A nanobody against a Deinococcus antibiotic biosynthesis monooxygenase

The surface that this nanobody covers on its target, an antibiotic biosynthesis monooxygenase from Deinococcus, consists mainly of a helical stretch and a neighbouring loop. The helical part offers both hydrophobic and charged side chains, while the loop offers an aspartate and exposed backbone for hydrogen bonding.

Target sequence: MHPKHIHYLEGRGEQAEGLLLAFLQRLGSEPGLLGAYLLAAPTQPDVWLLESHWEGEVPVLDIPQGYQHWSFEVRAALGEGGQAT

Starting nanobody sequence: QVQLAETGGGLVQPGGARTLSCAASESLSSIFYMGWYRQAPGKPRELVAEIGNAGRTYYGDSLKGRFTISRDNAANTVNLQMNNLAPEDTALYYCNAEKVDIDDVDDYWGQGTQVTVSS

Folding the sequences together gives this model.
Amino acid sequence: MHPKHIHYLEGRGEQAEGLLLAFLQRLGSEPGLLGAYLLAAPTQPDVWLLESHWEGEVPVLDIPQGYQHWSFEVRAALGEGGQAT
Amino acid sequence: QVQLAETGGGLVQPGGARTLSCAASESLSSIFYMGWYRQAPGKPRELVAEIGNAGRTYYGDSLKGRFTISRDNAANTVNLQMNNLAPEDTALYYCNAEKVDIDDVDDYWGQGTQVTVSS
């Protein structure tokens, strides 16, 4: 199943990885979540990005104060086996 | 700097219910997560339930759906409704608040309130 929306949560600084890892674990049973990834920015070593894939609208998530977040609507996708939507 | 005050503990019979309340010294809107942990004698402290600043809830695995956490913004409290209590629920219950600043993540703890389920 392809996501309809992808949400991004960006953290910066020494504590961001740990806080976003905890966020990832809390997210794990949310209805409508298709998957999530904690990403490192190789050229920006103190920047961490949590990407999550949603089958519908992104719910109102608990956002740490001062962290940036945004979403995109998926308009087209190509999956394993050549599926397009 | 956040002070937490638990109430609602005490003695309860098996199968009974109880509501714990945690009052915070500052607005719940300034706190990232609040929750309840418990510790029985000789056991590690374990997560019971937590609720985030947007109201999403998370529960420890051992509860089997018997407990419900909620926020009361008007009373500035976080409440734990405990149903169908059993002797294994006997523990000291602690309120916790996790506060996030851009440079810091801090945890605050209450003194604990005892819940005792007698046979």
């Amino acid at each position: 199943m392809h996501p309809k929306h992808i949400h991004y949560l960006e953290g910066r600084g020494e504590q961001a990885e740990g806080l976003l890892l905890a966020f990832l674990q809390r997210l794990g049973s949310e209805p409508g979540l298709l998957g999530a990834y904690l990403l490192a920015a190789p050229t920006q070593p103190d920047v961490w990005l949590l990407e999550s894939h949603w089958e519908g609208e992104v719910p109102v998530l608990d956002i740490p104060q001062g962290y940036q977040h945004w979403s995109f609507e998926v308009r087209a996708a190509l999956g394993e086996g050549g599926q397009a939507t | 700097q956040v002070q937490l005050a638990e109430t609602g503990g005490g003695l309860v019979q098996p199968g009974g219910a109880r509501t714990l309340s945690c009052a915070a010294s500052e607005s719940l809107s300034s706190i990232f997560y609040m929750g309840w942990y418990r510790q029985a004698p000789g056991k590690p402290r374990e997560l019971v339930a937590e609720i985030g600043n947007a109201g999403r809830t998370y529960y420890g695995d051992s509860l089997k759906g018997r407990f419900t956490i909620s926020r009361d913004n008007a009373a500035n409290t976080v409440n734990l409704q405990m149903n169908n209590l059993a002797p294994e629920d006997t523990a000291l219950y602690y309120c916790n608040a996790e506060k996030v600043d851009i440079d810091d993540v801090d945890d605050y703890w209450g003194q604990g309130t005892q819940v005792t389920v007698s046979s």

Every structure and binding outcome here comes from computation rather than experiment. Residues are numbered sequentially along each chain, not by an antibody scheme.

At the start, the binder's CDR2 gathers around target Asp62 in the loop, and Phe32 of CDR1 lies along the same loop. Binder Glu50 and Glu98 form salt bridges with target Arg26 on the helix, and Val100 of CDR3 rests against target Leu19 and Pro64. Each variant makes one substitution in the parent, meaning the best design so far.

1. Asparagine in place of Val105 changes a CDR3 residue whose backbone hydrogen-bonds to target Gln15. In the prediction, the substitution appears to be neutral, and the parent stays. The asparagine lies against target Leu19 and the hydrogen bond is gone, so one modest contact may be standing in for another.

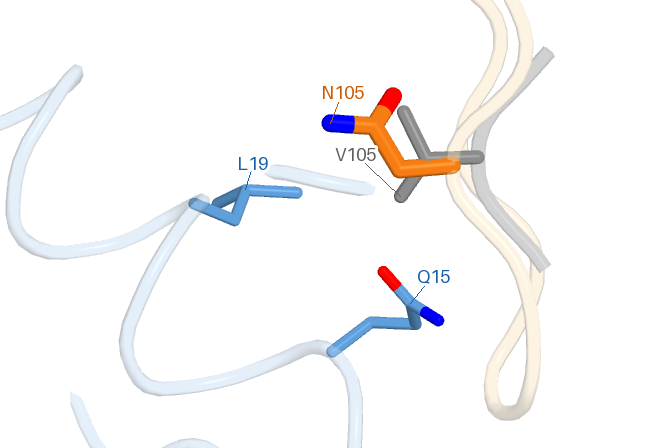
Asparagine in place of Val105 near target Gln15 and Leu19, with the old side chain gray, the new one orange and target residues blue. Throughout, dashed lines are the polar contacts of just the one model drawn; the description keeps to bonds found in a majority of the models.

2. Arginine goes in place of Ala54, a CDR2 residue that touches target Val60 and Asp62 and bonds to Asp62 through its backbone. Once this change is made, the binder is predicted to grip more loosely than the parent does, so alanine stays. Arginine keeps those contacts and adds target Leu61. The contacts do not explain the loss, though a long, charged side chain may be hard to accommodate here.

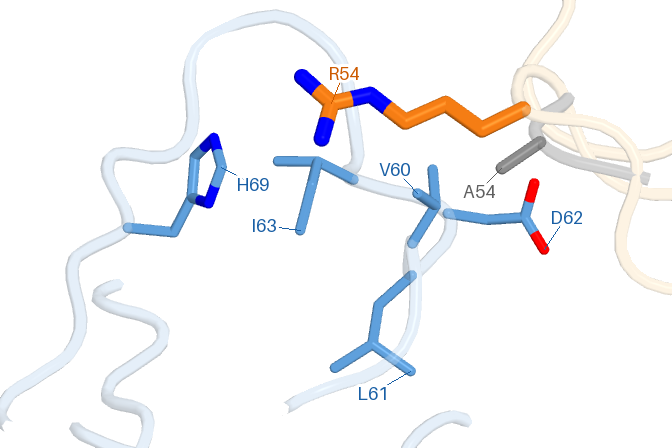
Arginine in place of Ala54, with target Val60, Leu61, Asp62, Ile63 and His69.

3. Tryptophan in place of Tyr33 alters a CDR1 ring that lies against target Arg26 and Asp62 and hydrogen-bonds to the latter. The modelled interaction gains strength, and this variant becomes the parent. Tryptophan touches the same residues without the hydrogen bond. Meanwhile, binder Arg56 gains a bond to the backbone of target Arg26, and binder Tyr58 meets target Gln25. The broader ring probably covers the arginine better and helps settle CDR2 against the helix.

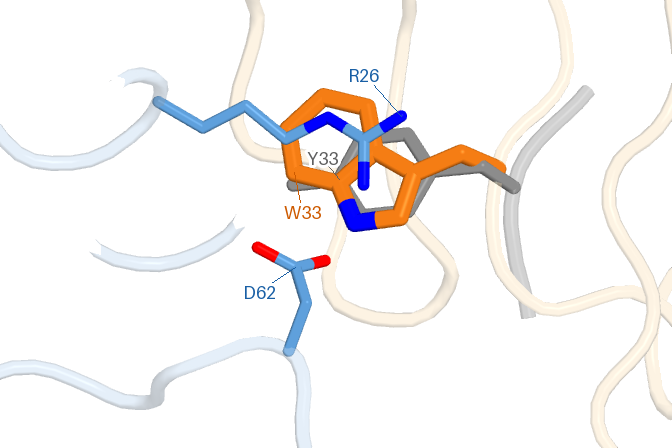
Tryptophan in place of Tyr33, with target Arg26 and Asp62.

4. Phenylalanine in place of Tyr58 removes the hydroxyl from a CDR2 residue resting on target Gln25 and Arg26. This is expected to leave binding as it is, and the parent is retained. The ring still meets Arg26 but no longer Gln25, suggesting that the hydroxyl and the Gln25 contact contribute little.

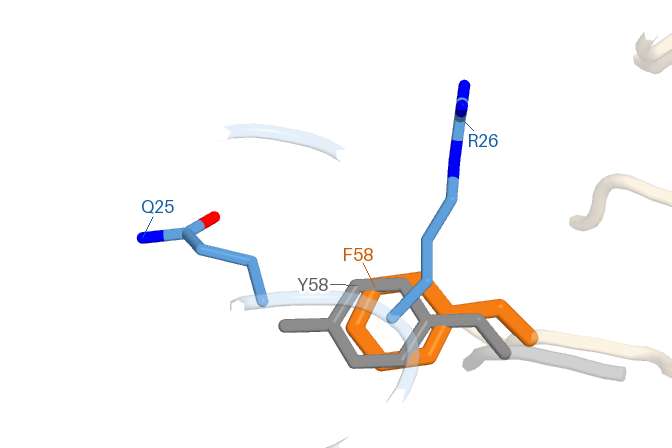
Phenylalanine in place of Tyr58, with target Gln25 and Arg26.

5. Tyrosine goes in place of Arg56 in CDR2. The arginine forms salt bridges with target Glu30 and Asp62, touches Leu61 and bonds to the backbone of Arg26. Should this substitution be made, recognition is predicted to deteriorate sharply, so it is set aside. The variant cannot be placed reliably on the target. A rigid, neutral ring presumably cannot replace a flexible cation between acidic side chains.

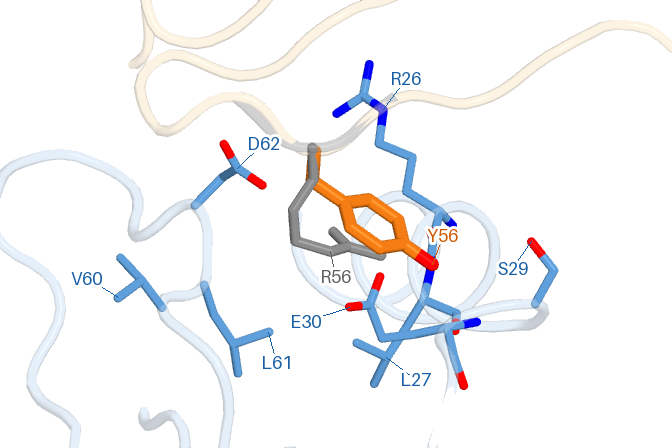
Tyrosine in place of Arg56, laid onto the parent's pose, with target residues including Arg26, Glu30, Leu61 and Asp62.

6. Asparagine in place of Asp103 removes the charge from a CDR3 residue that only grazes target Gln15. In summary, the computed change is neutral, and aspartate stays. Asparagine makes the same glancing contact, so in this parent the position seems too peripheral for its charge to matter.

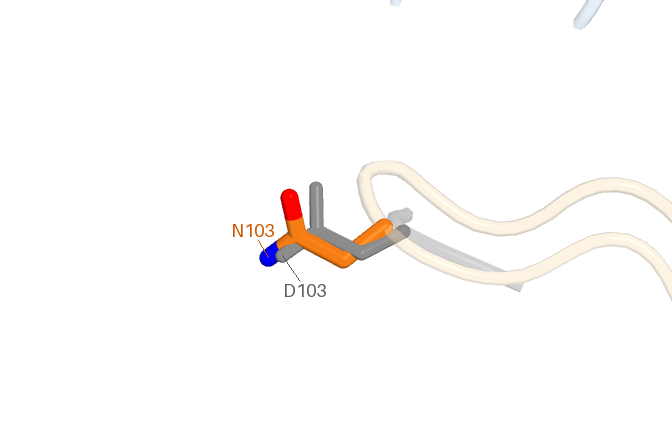
Asparagine in place of Asp103, with no target residue near enough to be drawn.

7. Lysine in place of Tyr58 puts a flexible cation where the CDR2 ring meets target Gln25 and Arg26. As modelled, this appears to compromise binding, and it is not kept. Lysine still touches Arg26 and hydrogen-bonds to the backbone of Gln25. The cost of a positive charge beside the target's arginine may outweigh that bond.

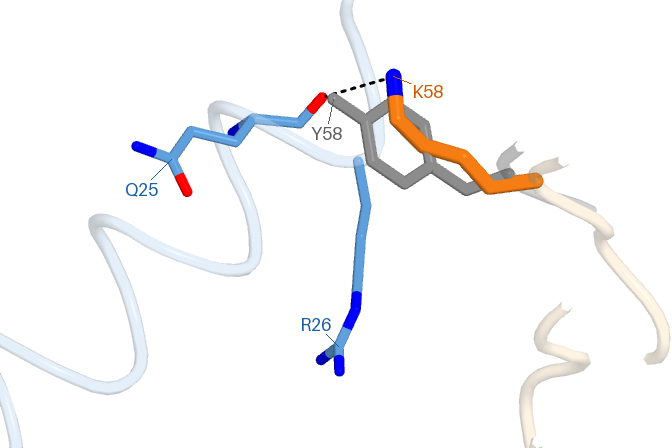
Lysine in place of Tyr58, with target Gln25 and Arg26.

8. Proline goes in place of Asn53, a CDR2 residue that sits against target Asp62, bonds to it through the main chain and also bonds to the backbone of Ile63. With this change, the predicted grip is far looser than the parent's, so asparagine remains. No dependable binding arrangement emerges. Proline has neither a backbone NH nor a side-chain amide, so it probably removes these bonds and may also distort the turn.

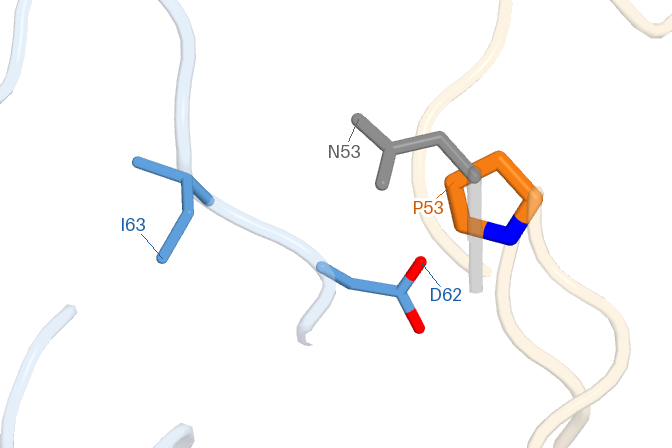
Proline in place of Asn53, with target Asp62 and Ile63.

9. Arginine in place of Ile102 changes a CDR3 residue with no consistent contact with the target. The computed interaction gains strength over the parent, and the substitution is carried forward. Arg102 makes a backbone-to-backbone hydrogen bond with target Gln65 and lies against Gly66. Binder Asp103 now touches target Gly13 and bonds to the backbone of Glu14 and Gln15, while binder Val105 loses its bond to Gln15. With no new salt bridge, the gain plausibly comes from a repositioning of CDR3.

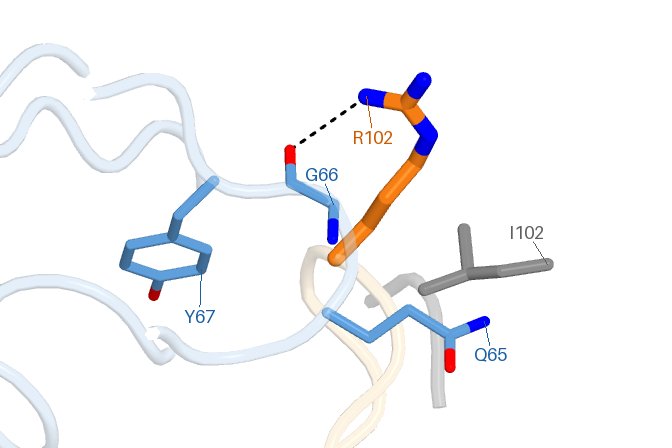
Arginine in place of Ile102, with target Gln65, Gly66 and Tyr67.

10. Tyrosine in place of Phe32 adds a hydroxyl to the CDR1 ring lodged among target Leu19, Asp62, Ile63 and Pro64. This is expected to improve binding, and the variant becomes the parent. Tyrosine preserves the packing and adds a hydrogen bond to the backbone of Asp62. The likely benefit is that a polar group of the target finds a partner at no cost in hydrophobic contact.

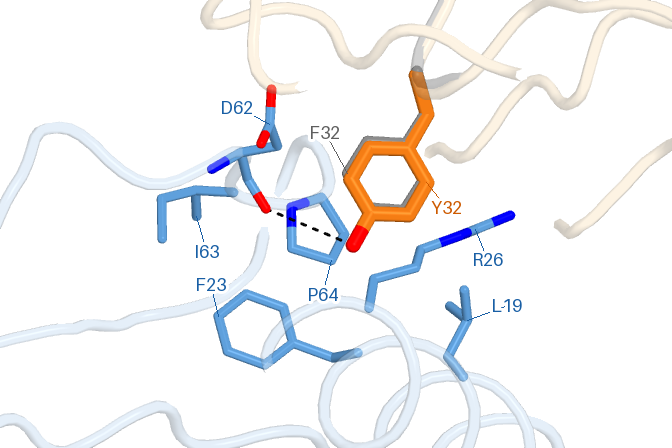
Tyrosine in place of Phe32, with target residues including Leu19, Asp62, Ile63 and Pro64.

11. Lysine in place of Glu98 reverses the charge of a CDR3 residue paired with target Arg26. Should it be made, predicted recognition deteriorates greatly, so glutamate stays. Lysine finds no lasting partner. Binder Ala54 leaves target Val60, and binder Arg56 loses its bonds to target Arg26 and Asp62 while packing against Glu30. Replacing attraction to Arg26 with repulsion seems to disturb CDR2 as well.

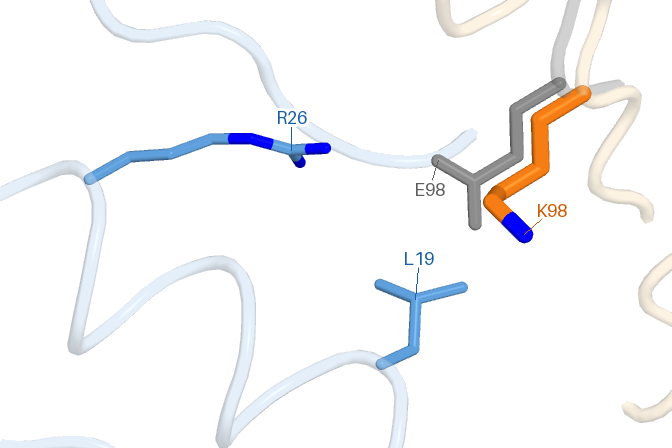
Lysine in place of Glu98, with target Leu19 and Arg26.

12. Methionine goes in place of Tyr32, which contacts target Leu19 and the loop from Asp62 to Pro64 and bonds to the Asp62 backbone. The prediction amounts to a large setback, and tyrosine is retained. Methionine keeps the loop packing but loses Leu19 and the hydrogen bond. Binder Trp33 shifts from target Asp62 toward Leu19 and Phe23, and binder Arg56 loses its bonds to target Arg26 and Asp62. The ring at position 32 may therefore also brace its neighbours.

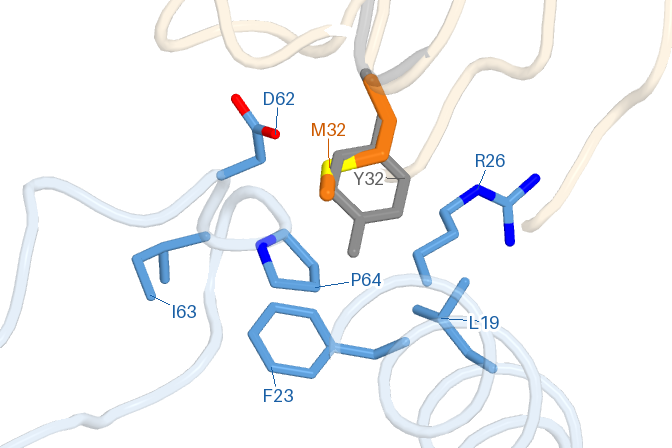
Methionine in place of Tyr32, with target Leu19, Phe23, Arg26 and Asp62 to Pro64.

13. Histidine in place of Arg56 shortens the CDR2 side chain that links target Glu30, Leu61, Asp62 and the Arg26 backbone. By computation, it appears to compromise binding, and the parent stands. Histidine hydrogen-bonds to target Glu30, Asp62 and the Val60 backbone, but the salt bridges and the Arg26 bond disappear, as does a bond from binder Asp101 to target Gln65. A mostly neutral imidazole probably replaces arginine only in part, though better than tyrosine does.

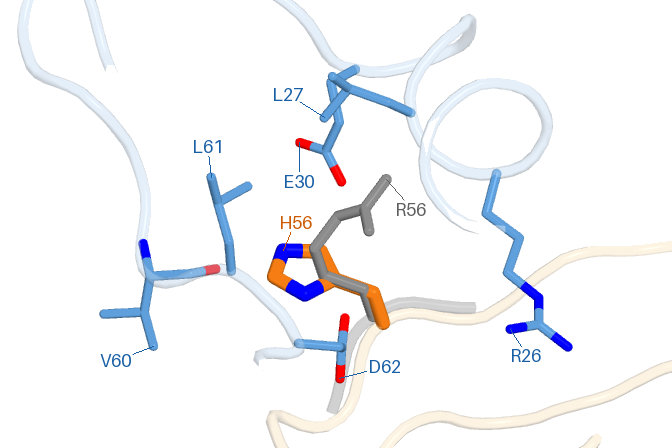
Histidine in place of Arg56, with target residues including Arg26, Glu30, Val60 and Asp62.

14. Leucine in place of Tyr58 exchanges the ring on target Gln25 and Arg26 for an aliphatic group. Once it is made, the binder is expected to grip about as tightly as the parent, which is kept. Leucine touches Arg26 alone, and binder Arg56 gains packing against target Glu30. Taken with phenylalanine and lysine, this suggests that uncharged bulk is enough here.

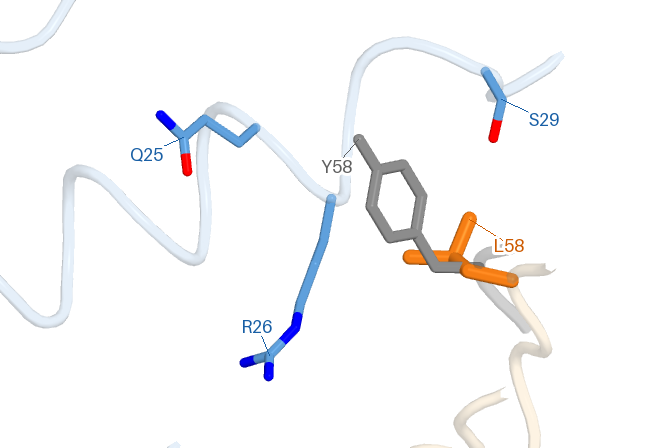
Leucine in place of Tyr58, with target Gln25, Arg26 and Ser29.

15. Leucine goes in place of Asp103, which in this parent lies along target Gly13 to Gln15 and bonds to the backbone of Glu14 and Gln15. The modelled interaction loses strength, so aspartate stays. Leucine touches target Arg12 instead. Binder Asp101 loses its bond to target Gln65, although the backbones of binder Ser29 and Val105 gain bonds to target Gln65 and Gln15, respectively. A carboxylate probably suits the free NH groups at the start of the helix, which leucine cannot satisfy. The neutral asparagine result predates these contacts.

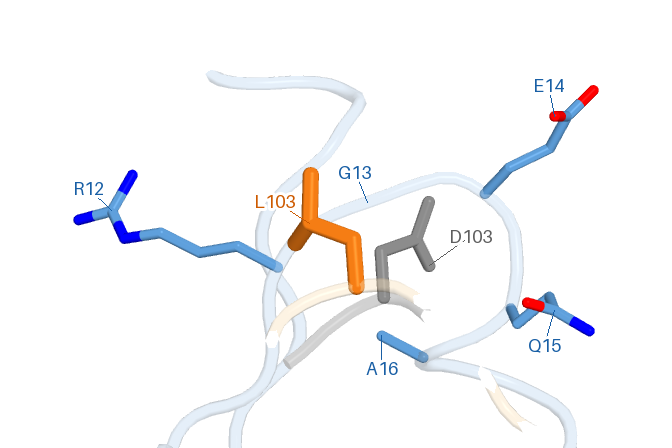
Leucine in place of Asp103, with target Arg12 to Ala16.

16. Tyrosine in place of Ala54 puts a large ring where a small CDR2 residue meets target Val60 and Asp62. It is expected to weaken binding greatly and is not adopted. The local contacts persist, but in CDR3 Asp101 loses its bond to target Gln65, and Asp103 loses its packing on target Gly13 and its bond to Glu14. Bulk here may tilt the whole binder, and a size limit would also fit the arginine result.

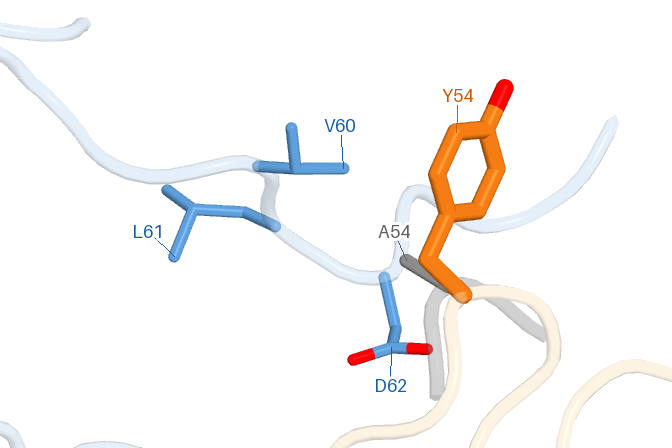
Tyrosine in place of Ala54, with target Val60, Leu61 and Asp62.

17. Glutamate in place of Gly52 adds a side chain at a CDR2 position that just brushes target Asp62. Should it be made, recognition is predicted to deteriorate severely, and glycine is kept. The modelling yields no trustworthy complex. Crowding of the turn and repulsion from Asp62 are both plausible, and this variant cannot separate them.

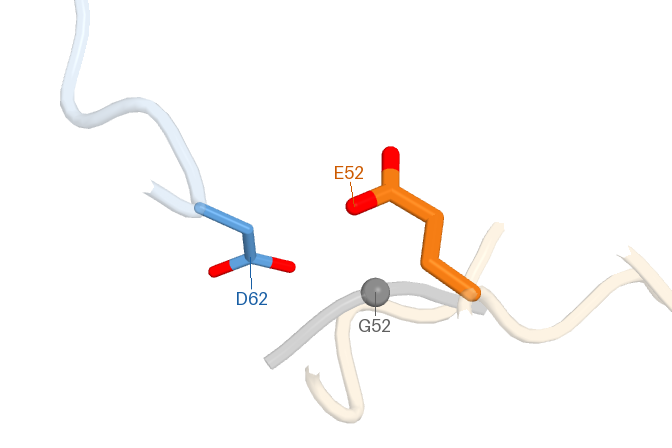
Glutamate in place of Gly52, with target Asp62.

18. Alanine in place of Trp33 removes the CDR1 ring that covers target Arg26 and Asp62. The computed verdict is a major setback, so tryptophan stays. Alanine makes no stable contact, and CDR2 rearranges. Binder Gly55 releases target Asp62, binder Arg56 trades its bonds to target Arg26 and Asp62 for contacts with Pro59 and Val60, and binder Tyr58 bonds to Asp62. A large ring here seems to organise the surrounding polar contacts.

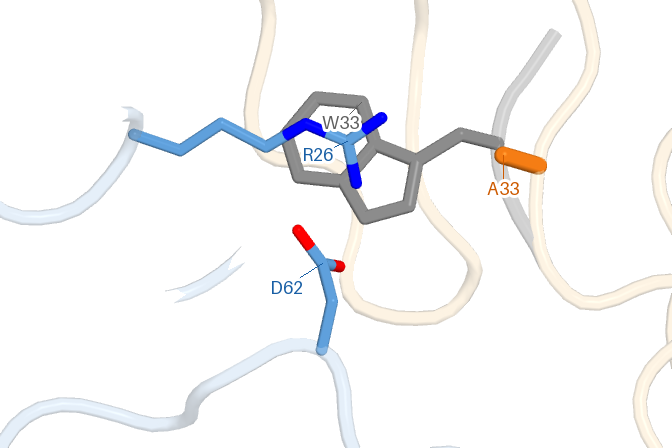
Alanine in place of Trp33, with target Arg26 and Asp62.

The best design overall is variant 10, which carries tryptophan in place of Tyr33, arginine in place of Ile102 and tyrosine in place of Phe32. It is predicted to bind far better than the starting nanobody, and its interface is modelled with confidence.

Final sequence: QVQLAETGGGLVQPGGARTLSCAASESLSSIYWMGWYRQAPGKPRELVAEIGNAGRTYYGDSLKGRFTISRDNAANTVNLQMNNLAPEDTALYYCNAEKVDRDDVDDYWGQGTQVTVSS

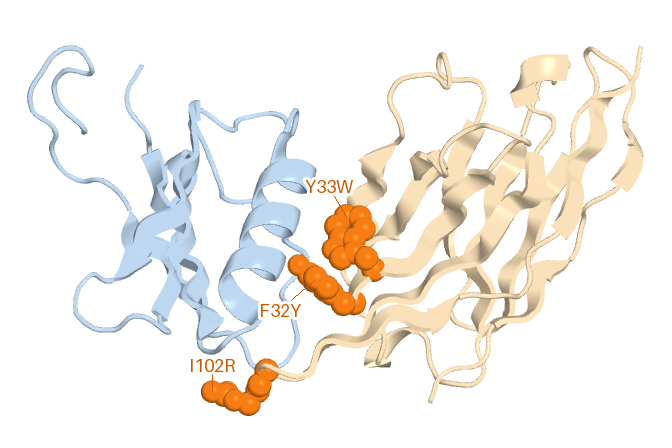
The whole final complex, with the target pale blue, the binder pale orange and the side chains that differ from the start as orange spheres.

The predictions favor a binder built around target Arg26 and Asp62. In CDR1 they favor aromatic residues: Trp33 to cover that pair, and Tyr32 to pack between target Leu19 and the loop while bonding to its backbone. In CDR2 they favor small residues at 52 and 54, Asn53 for its hydrogen bonds, and Arg56 to bridge target Glu30 and Asp62. Binder Glu98 and Glu50 supply negative charge for target Arg26, although only Glu98 is tested. Further along CDR3, Arg102 and Asp103 extend the interface by engaging the target's backbone.

Binder position 58 tolerates phenylalanine or leucine, and position 105 tolerates asparagine in the starting design. The predictions disfavor positive charge at 58 or 98, glutamate at 52, proline at 53, bulk at 54, a ring replacing Arg56, leucine at 103, and the loss of either CDR1 ring.